The target is 50S ribosomal protein L15 from Bacteroidota.

Target sequence: MQRAVPKFGFKNINRVEYKAINLDALQKLAEEKNLSAVDVQTFIDAGLADKNDRIKILGNGELKLKLEVKAHAFSKSAKAAIEKLEGTIETL

Starting nanobody, numbered sequentially along the chain: EVQLVESGGGLVQPGGSLRLSCAASRFTFDFDYMYWVRQAPGKGLEWVSEINTNNGGTKYPDSVKGRFTISRDNAKNTLYLQMNSLRPEDTAVYYCAAEETFVTLGGSTHTEYYRGQGTLVTVSS

A model of the two together, with the target as the first chain:
Amino acid sequence: MQRAVPKFGFKNINRVEYKAINLDALQKLAEEKNLSAVDVQTFIDAGLADKNDRIKILGNGELKLKLEVKAHAFSKSAKAAIEKLEGTIETL
Amino acid sequence: EVQLVESGGGLVQPGGSLRLSCAASRFTFDFDYMYWVRQAPGKGLEWVSEINTNNGGTKYPDSVKGRFTISRDNAKNTLYLQMNSLRPEDTAVYYCAAEETFVTLGGSTHTEYYRGQGTLVTVSS
């Protein structure tokens, strides 16, 4: 099957801007606070986000803990890593 | 914000070689694919290479196959295009591009595309 040329735009006027939080930040937070679940308030309290941020979890770094994670978006790699450890994601 | 910045373009003689670089503001592991695409004067965009960021698989159109090699250096968060045996028809603005798919509300998936500002390659005697 011939691959079509992807459609590229410099700026999508409908693009949602996200505050990125990587797996290594999740790991550090969960270890330091002894958490099994994290959500937007957890990120705000830790100084990783502001109350109006839309949060996307990205797959950089290593996650070693089973976590329940609530955020606005998850990359494919982040979703896979969380679920590999039998954790869960919930989109808000 | 995702930013892609190309460099390495210039004037080169036919038969010469050039290596393009693309610095990304995010780690390439979160992109599903990265690409080099080019736009010759007065023409539309043409893809010239693709790399699958998960398995490292690469693809090329026949027009550049055997002459161009896409690669990446995860430690430097940089994508490369090695161009050998350059021809006048390779003259174009070359763009680094990336494709990201992520999950949002309700389990829906969304795909975003990113493209840099480009770097000019001129192949001329």

All structures and outcomes here are computed, not measured, with each effect judged at the interface of a predicted complex.

## Candidate 1: T104Y

Should T104Y be made in CDR3, recognition of the target is predicted to deteriorate sharply. The binder's Thr104 hydrogen-bonds through its backbone to target Thr91. Tyrosine could in principle keep that bond, yet the variant cannot be placed reliably, so the ring may be too bulky here. The starting design stays.

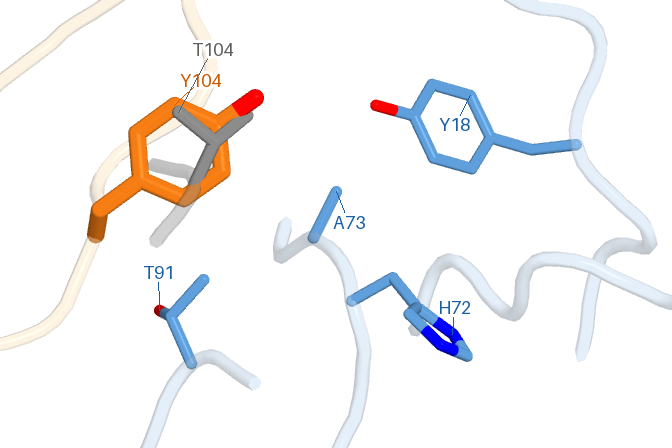
T104Y near target Tyr18, His72, Ala73 and Thr91, with the old side chain gray, the new one orange and target residues blue. Throughout, dashed lines are the polar contacts of just the one model drawn; a bond that most other predictions lack is treated as absent in the text.

## Candidate 2: A98L

The A98L variant is expected to bind about as strongly as the starting design. At this position near the base of CDR3, neither alanine nor leucine makes lasting contact with the target. The binder's Thr101 loses its packing against target Lys76, at little apparent cost. The mutation is not kept.

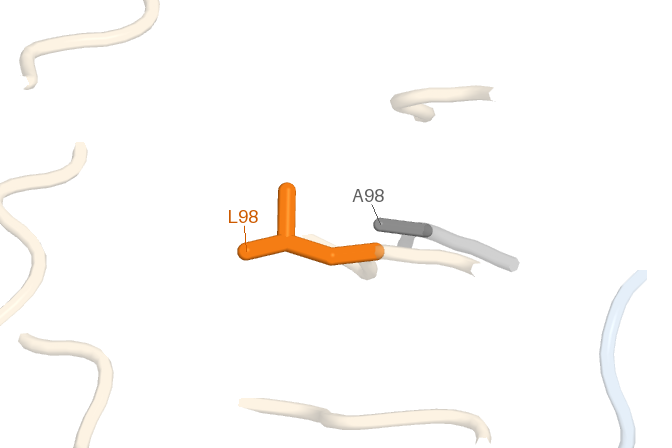
A98L, with no target residue near enough to be drawn.

## Candidate 3: V103Y

All told, the V103Y variant is predicted to bind the target more strongly. Val103 in CDR3 forms a main-chain hydrogen bond with the backbone of target Phe74 and rests against target Lys79. Tyrosine keeps both contacts and adds packing against target Phe74 and Lys76. A broad ring plausibly suits this patch of aromatic surface and lysine hydrocarbon stems. Although the binder's Tyr35 loses contact with target Pro6, this becomes the best design so far.

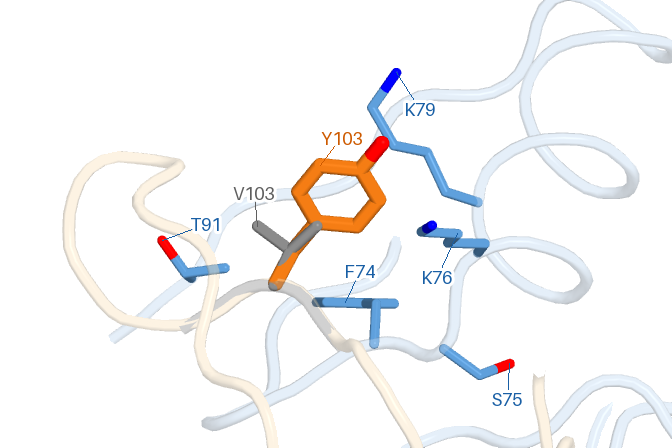
V103Y among target Phe74, Ser75, Lys76, Lys79 and Thr91.

## Candidate 4: F27Y

The computed outcome of F27Y is a complex of about the same stability. In the best design so far, Phe27 of CDR1 has no consistent partner, and tyrosine only grazes target Asn60. The added hydroxyl seems to find nothing useful to do, and phenylalanine stays.

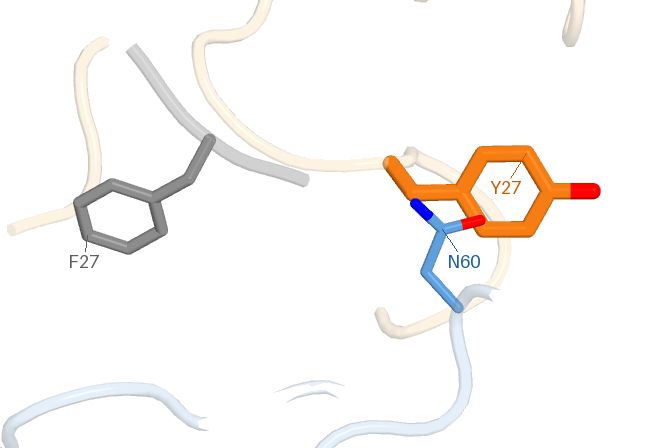
F27Y beside target Asn60, with the old binder laid onto the new pose.

## Candidate 5: Y103Q

For Y103Q, the prediction is that binding worsens greatly. The binder's Tyr103 lies against target Phe74, Lys76 and Lys79, whereas the glutamine variant has no dependable binding mode. A flexible, polar amide is probably a poor substitute for the flat ring. Tyrosine is retained.

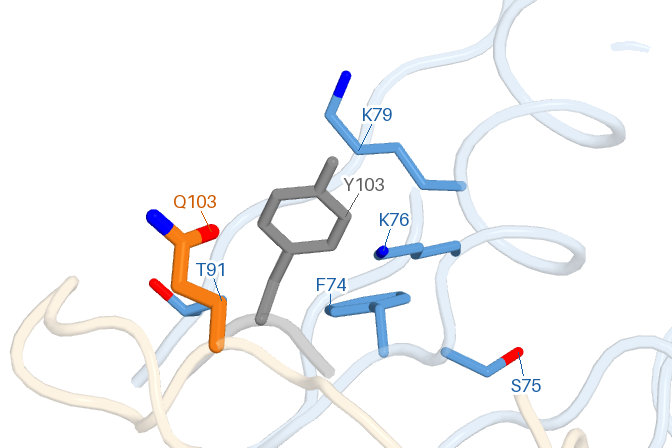
Y103Q laid onto the earlier design's pose, near target Phe74, Lys76 and Lys79.

## Candidate 6: D30L

With D30L installed, the nanobody is expected to prove a far inferior binder. Asp30 in CDR1 hydrogen-bonds to target Ser75, Ser77 and the backbone of Gly59. A leucine side chain can make none of these bonds, which may explain why no convincing complex emerges. Aspartate stays.

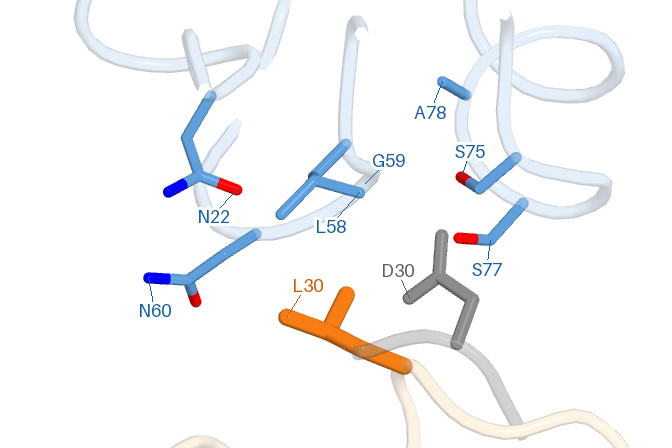
D30L near target Leu58, Gly59, Asn60, Ser75 and Ser77.

## Candidate 7: E99D and G106V

Should E99D and G106V be made together in CDR3, predicted recognition will deteriorate severely. The binder's Glu99 has no stable target contact in the best design so far, while its Gly106 backbone hydrogen-bonds to target Thr91. The double variant cannot be positioned with confidence. Valine might prevent a backbone shape that glycine allows, or the shorter acid might disturb the loop's base, but the effects cannot be separated. Neither mutation is kept.

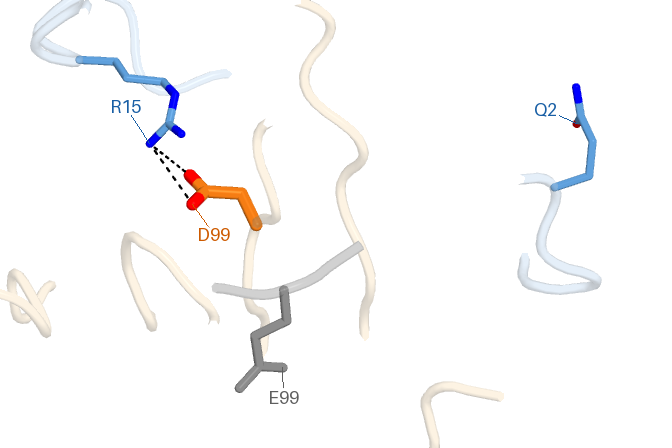
E99D with target Gln2 and Arg15.

## Candidate 8: R26V and Y103F

The variant carrying R26V and Y103F is predicted to bind more strongly. Arg26 in CDR1 has no settled contact in the best design so far, whereas valine nestles against target Leu58, a natural nonpolar partner. The binder's Phe103 keeps all of tyrosine's contacts.

The contacts around CDR1 also rearrange. The binder's Ser25 gains a backbone hydrogen bond to target Asn60, and its Phe27 and Phe29 settle against target Ser77, while its Asp30 lets go of target Gly59 and Ser75. This comparison alone cannot divide the credit, and both mutations are carried forward.

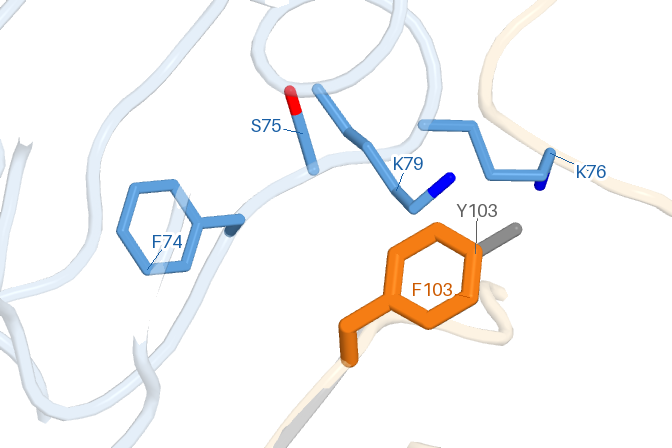
Y103F among target Phe74, Ser75, Lys76 and Lys79.

## Candidate 9: F103Y

All told, the F103Y variant binds more weakly in the prediction. Both rings make the same direct contacts, but the binder loses the backbone hydrogen bonds from Ser25 to target Asn60 and from Asp30 to target Lys76, along with Phe27's packing against target Ser77. This reversal shows that phenylalanine is favored when the binder carries Val26, although the local contacts do not explain why. Phenylalanine stays.

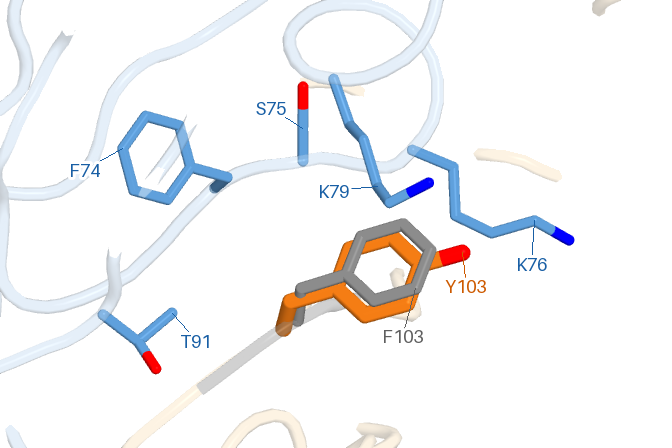
F103Y with target Phe74, Ser75, Lys76, Lys79 and Thr91.

## Candidate 10: Y114H

The modelled outcome of Y114H is a less stable complex. Tyr114, at the end of CDR3, lies against target Arg15, while histidine merely brushes target Phe8. The smaller, more polar ring is probably a poorer partner for arginine. Some CDR1 contacts also change, and framework Trp47 loses touch with target Val5. The mutation is dropped.

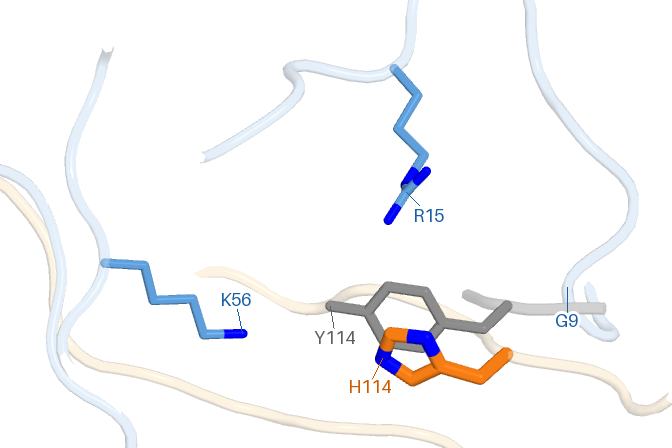
Y114H near target Gly9, Arg15 and Lys56.

## Candidate 11: F102L and G106P

For F102L and G106P together, computed binding worsens greatly. Leu102 in CDR3 still meets target Tyr18, Lys56 and Ala73, as phenylalanine does. The binder's Pro106, however, loses glycine's backbone hydrogen bond to target Thr91 and only skims that residue. The binder shifts and sheds contacts around CDR1. Proline's rigidity and missing amide hydrogen offer one explanation, but losing the aromatic ring could also matter. Neither mutation is kept.

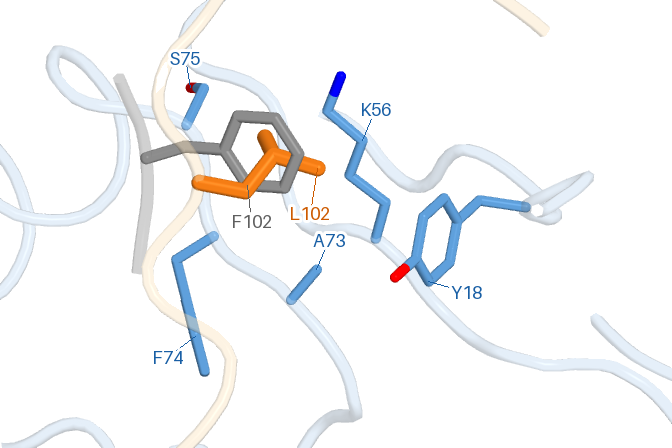
F102L among target Tyr18, Lys56, Ala73, Phe74 and Ser75.

## Candidate 12: F103I

With F103I installed, the nanobody is predicted to be an inferior binder. Isoleucine keeps the backbone bond to target Phe74 and the contact with target Lys79, but loses the packing against target Phe74 and Lys76. The binder's Gly106 and Gly107 also lose their bonds to target Thr91, and its Phe102 trades target Tyr18 for Phe74. As with the original valine, a branched hydrophobe seems unable to cover what a ring does. Phenylalanine remains.

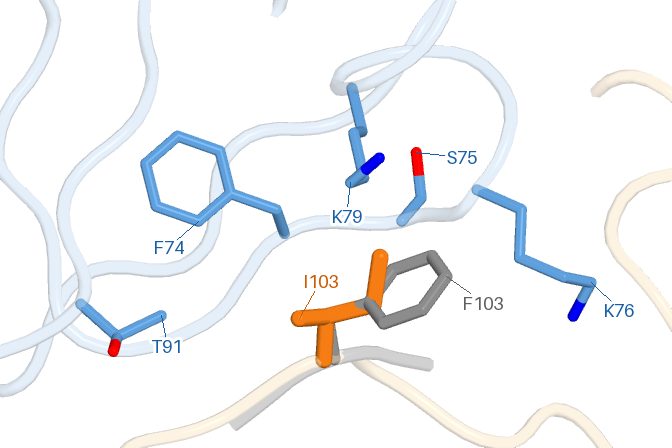
F103I beside target Phe74, Ser75, Lys76, Lys79 and Thr91.

## Candidate 13: Y35A and E112R

Should Y35A and E112R be made, recognition is expected to deteriorate sharply. Tyr35 in CDR1 rests against target Phe8, and Glu112 in CDR3 against target Arg15. The mutations remove an aromatic contact and put a positive charge near another, and no reliable placement results. Either or both could be responsible, and both are discarded.

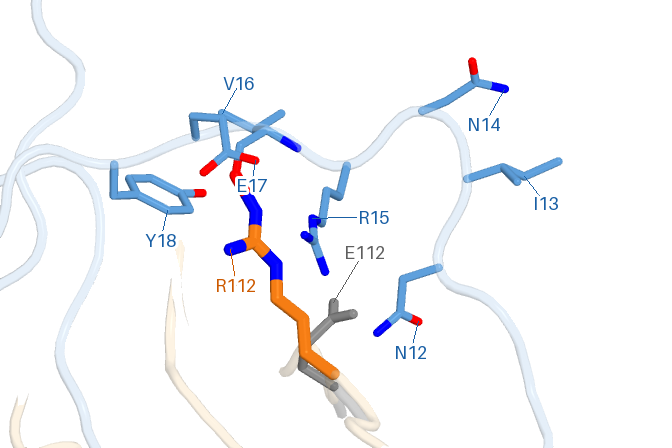
E112R near target Asn14, Arg15, Glu17 and Tyr18.

## Candidate 14: L105I

The L105I variant is predicted to bind much less strongly. The local contacts do not explain this: Ile105 in CDR3 keeps leucine's packing against target Leu92 and even adds a backbone hydrogen bond to target Thr91. The binder's Phe102 gains contacts too, but its Ser25, Phe27 and Asp30 lose interactions with target Asn60, Ser77 and Lys76, respectively. Branching nearer the backbone may adjust CDR3 at the expense of CDR1. Leucine stays.

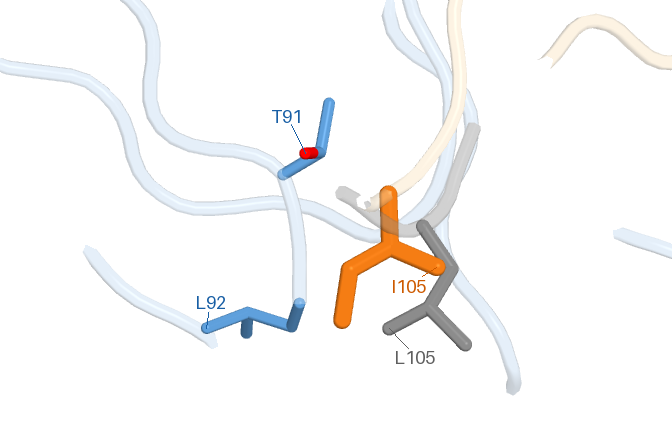
L105I beside target Thr91 and Leu92.

## Candidate 15: E100T and H110I

All told, the variant with E100T and H110I is computed to bind far more weakly. Glu100 in CDR3 forms a salt bridge with target Lys56, which threonine replaces with a glancing contact to target Ser75. The binder's His110 has no regular partner, and isoleucine hardly reaches target Tyr18. The binder's Phe27 also comes away from target Gly59, Asn60 and Ser77. The lost charge pair is a plausible cause, though it is not isolated here. Neither mutation is kept.

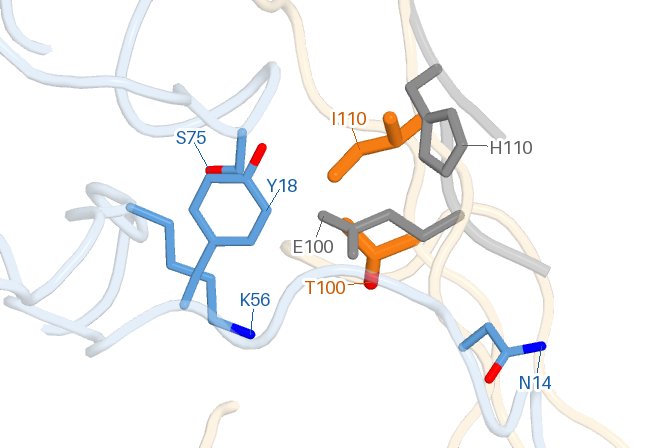
E100T and H110I with target Asn14, Tyr18, Lys56 and Ser75.

## Candidate 16: E100A

The predicted outcome of E100A is a greatly destabilized complex. Alanine gives up the salt bridge to target Lys56 and finds no lasting contact in return. The binder shifts, and CDR1 loses interactions with target Lys76 and Ser77. This single mutation suggests that the glutamate helps hold the whole binder in position, and it is retained.

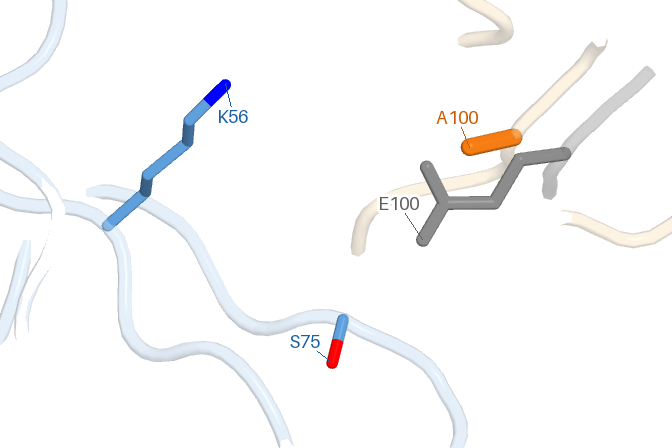
E100A near target Lys56 and Ser75.

## Candidate 17: E100R

For E100R, modelled binding worsens severely. Arginine reaches target Leu58 and Ser75, but it places a positive charge beside target Lys56, where glutamate offers a negative one. The binder moves, and its Ser25 and Phe27 lose their hold on target Asn60. The new contacts apparently cannot make up for the salt bridge, so glutamate stays.

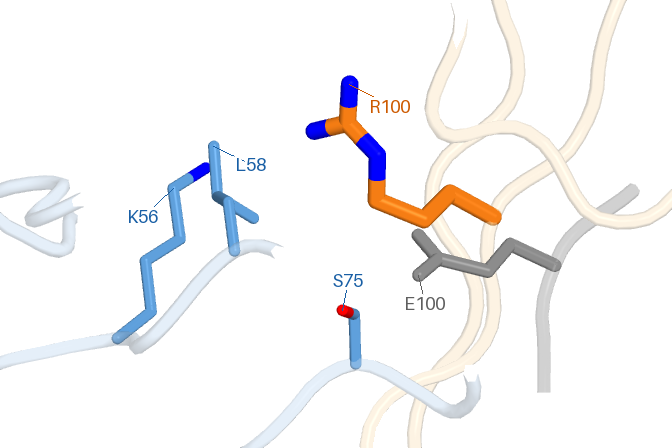
E100R with target Lys56, Leu58 and Ser75.

## What the predictions favor

The best design overall is candidate 8, which differs from the start by R26V and V103F. It is predicted to bind far better than the starting nanobody, with moderate confidence in the modelled interface.

Final sequence: EVQLVESGGGLVQPGGSLRLSCAASVFTFDFDYMYWVRQAPGKGLEWVSEINTNNGGTKYPDSVKGRFTISRDNAKNTLYLQMNSLRPEDTAVYYCAAEETFFTLGGSTHTEYYRGQGTLVTVSS

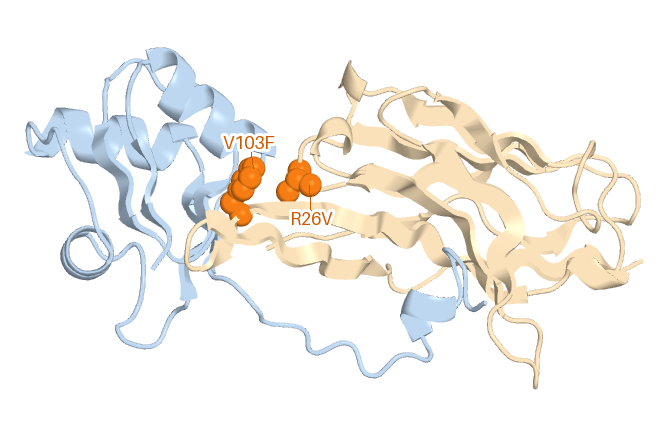
The whole final complex, with the target pale blue, the binder pale orange and the side chains that differ from the start as orange spheres.

The predictions favor a binder anchored through CDR3. Position 100 needs an acid facing target Lys56, and position 103 an aromatic ring across target Phe74, Lys76 and Lys79, with phenylalanine preferred to tyrosine alongside Val26. The binder's Tyr114 suits target Arg15 better than histidine does. In CDR1, they favor keeping the polar Asp30 near target Ser77. The binder's Val26 against target Leu58, Tyr35 against target Phe8 and Phe102 against target Tyr18 belong to the favored interface, though their separate contributions are unresolved.

The changes to avoid in the binder are a neutral or positive residue at 100, an amide or branched aliphatic side chain at 103, and leucine at 30. Its stretch from Thr104 to Gly107, which runs along target Thr91 and Leu92, is best left alone: every candidate altering it is predicted to bind far worse, even the modest exchange of leucine for isoleucine.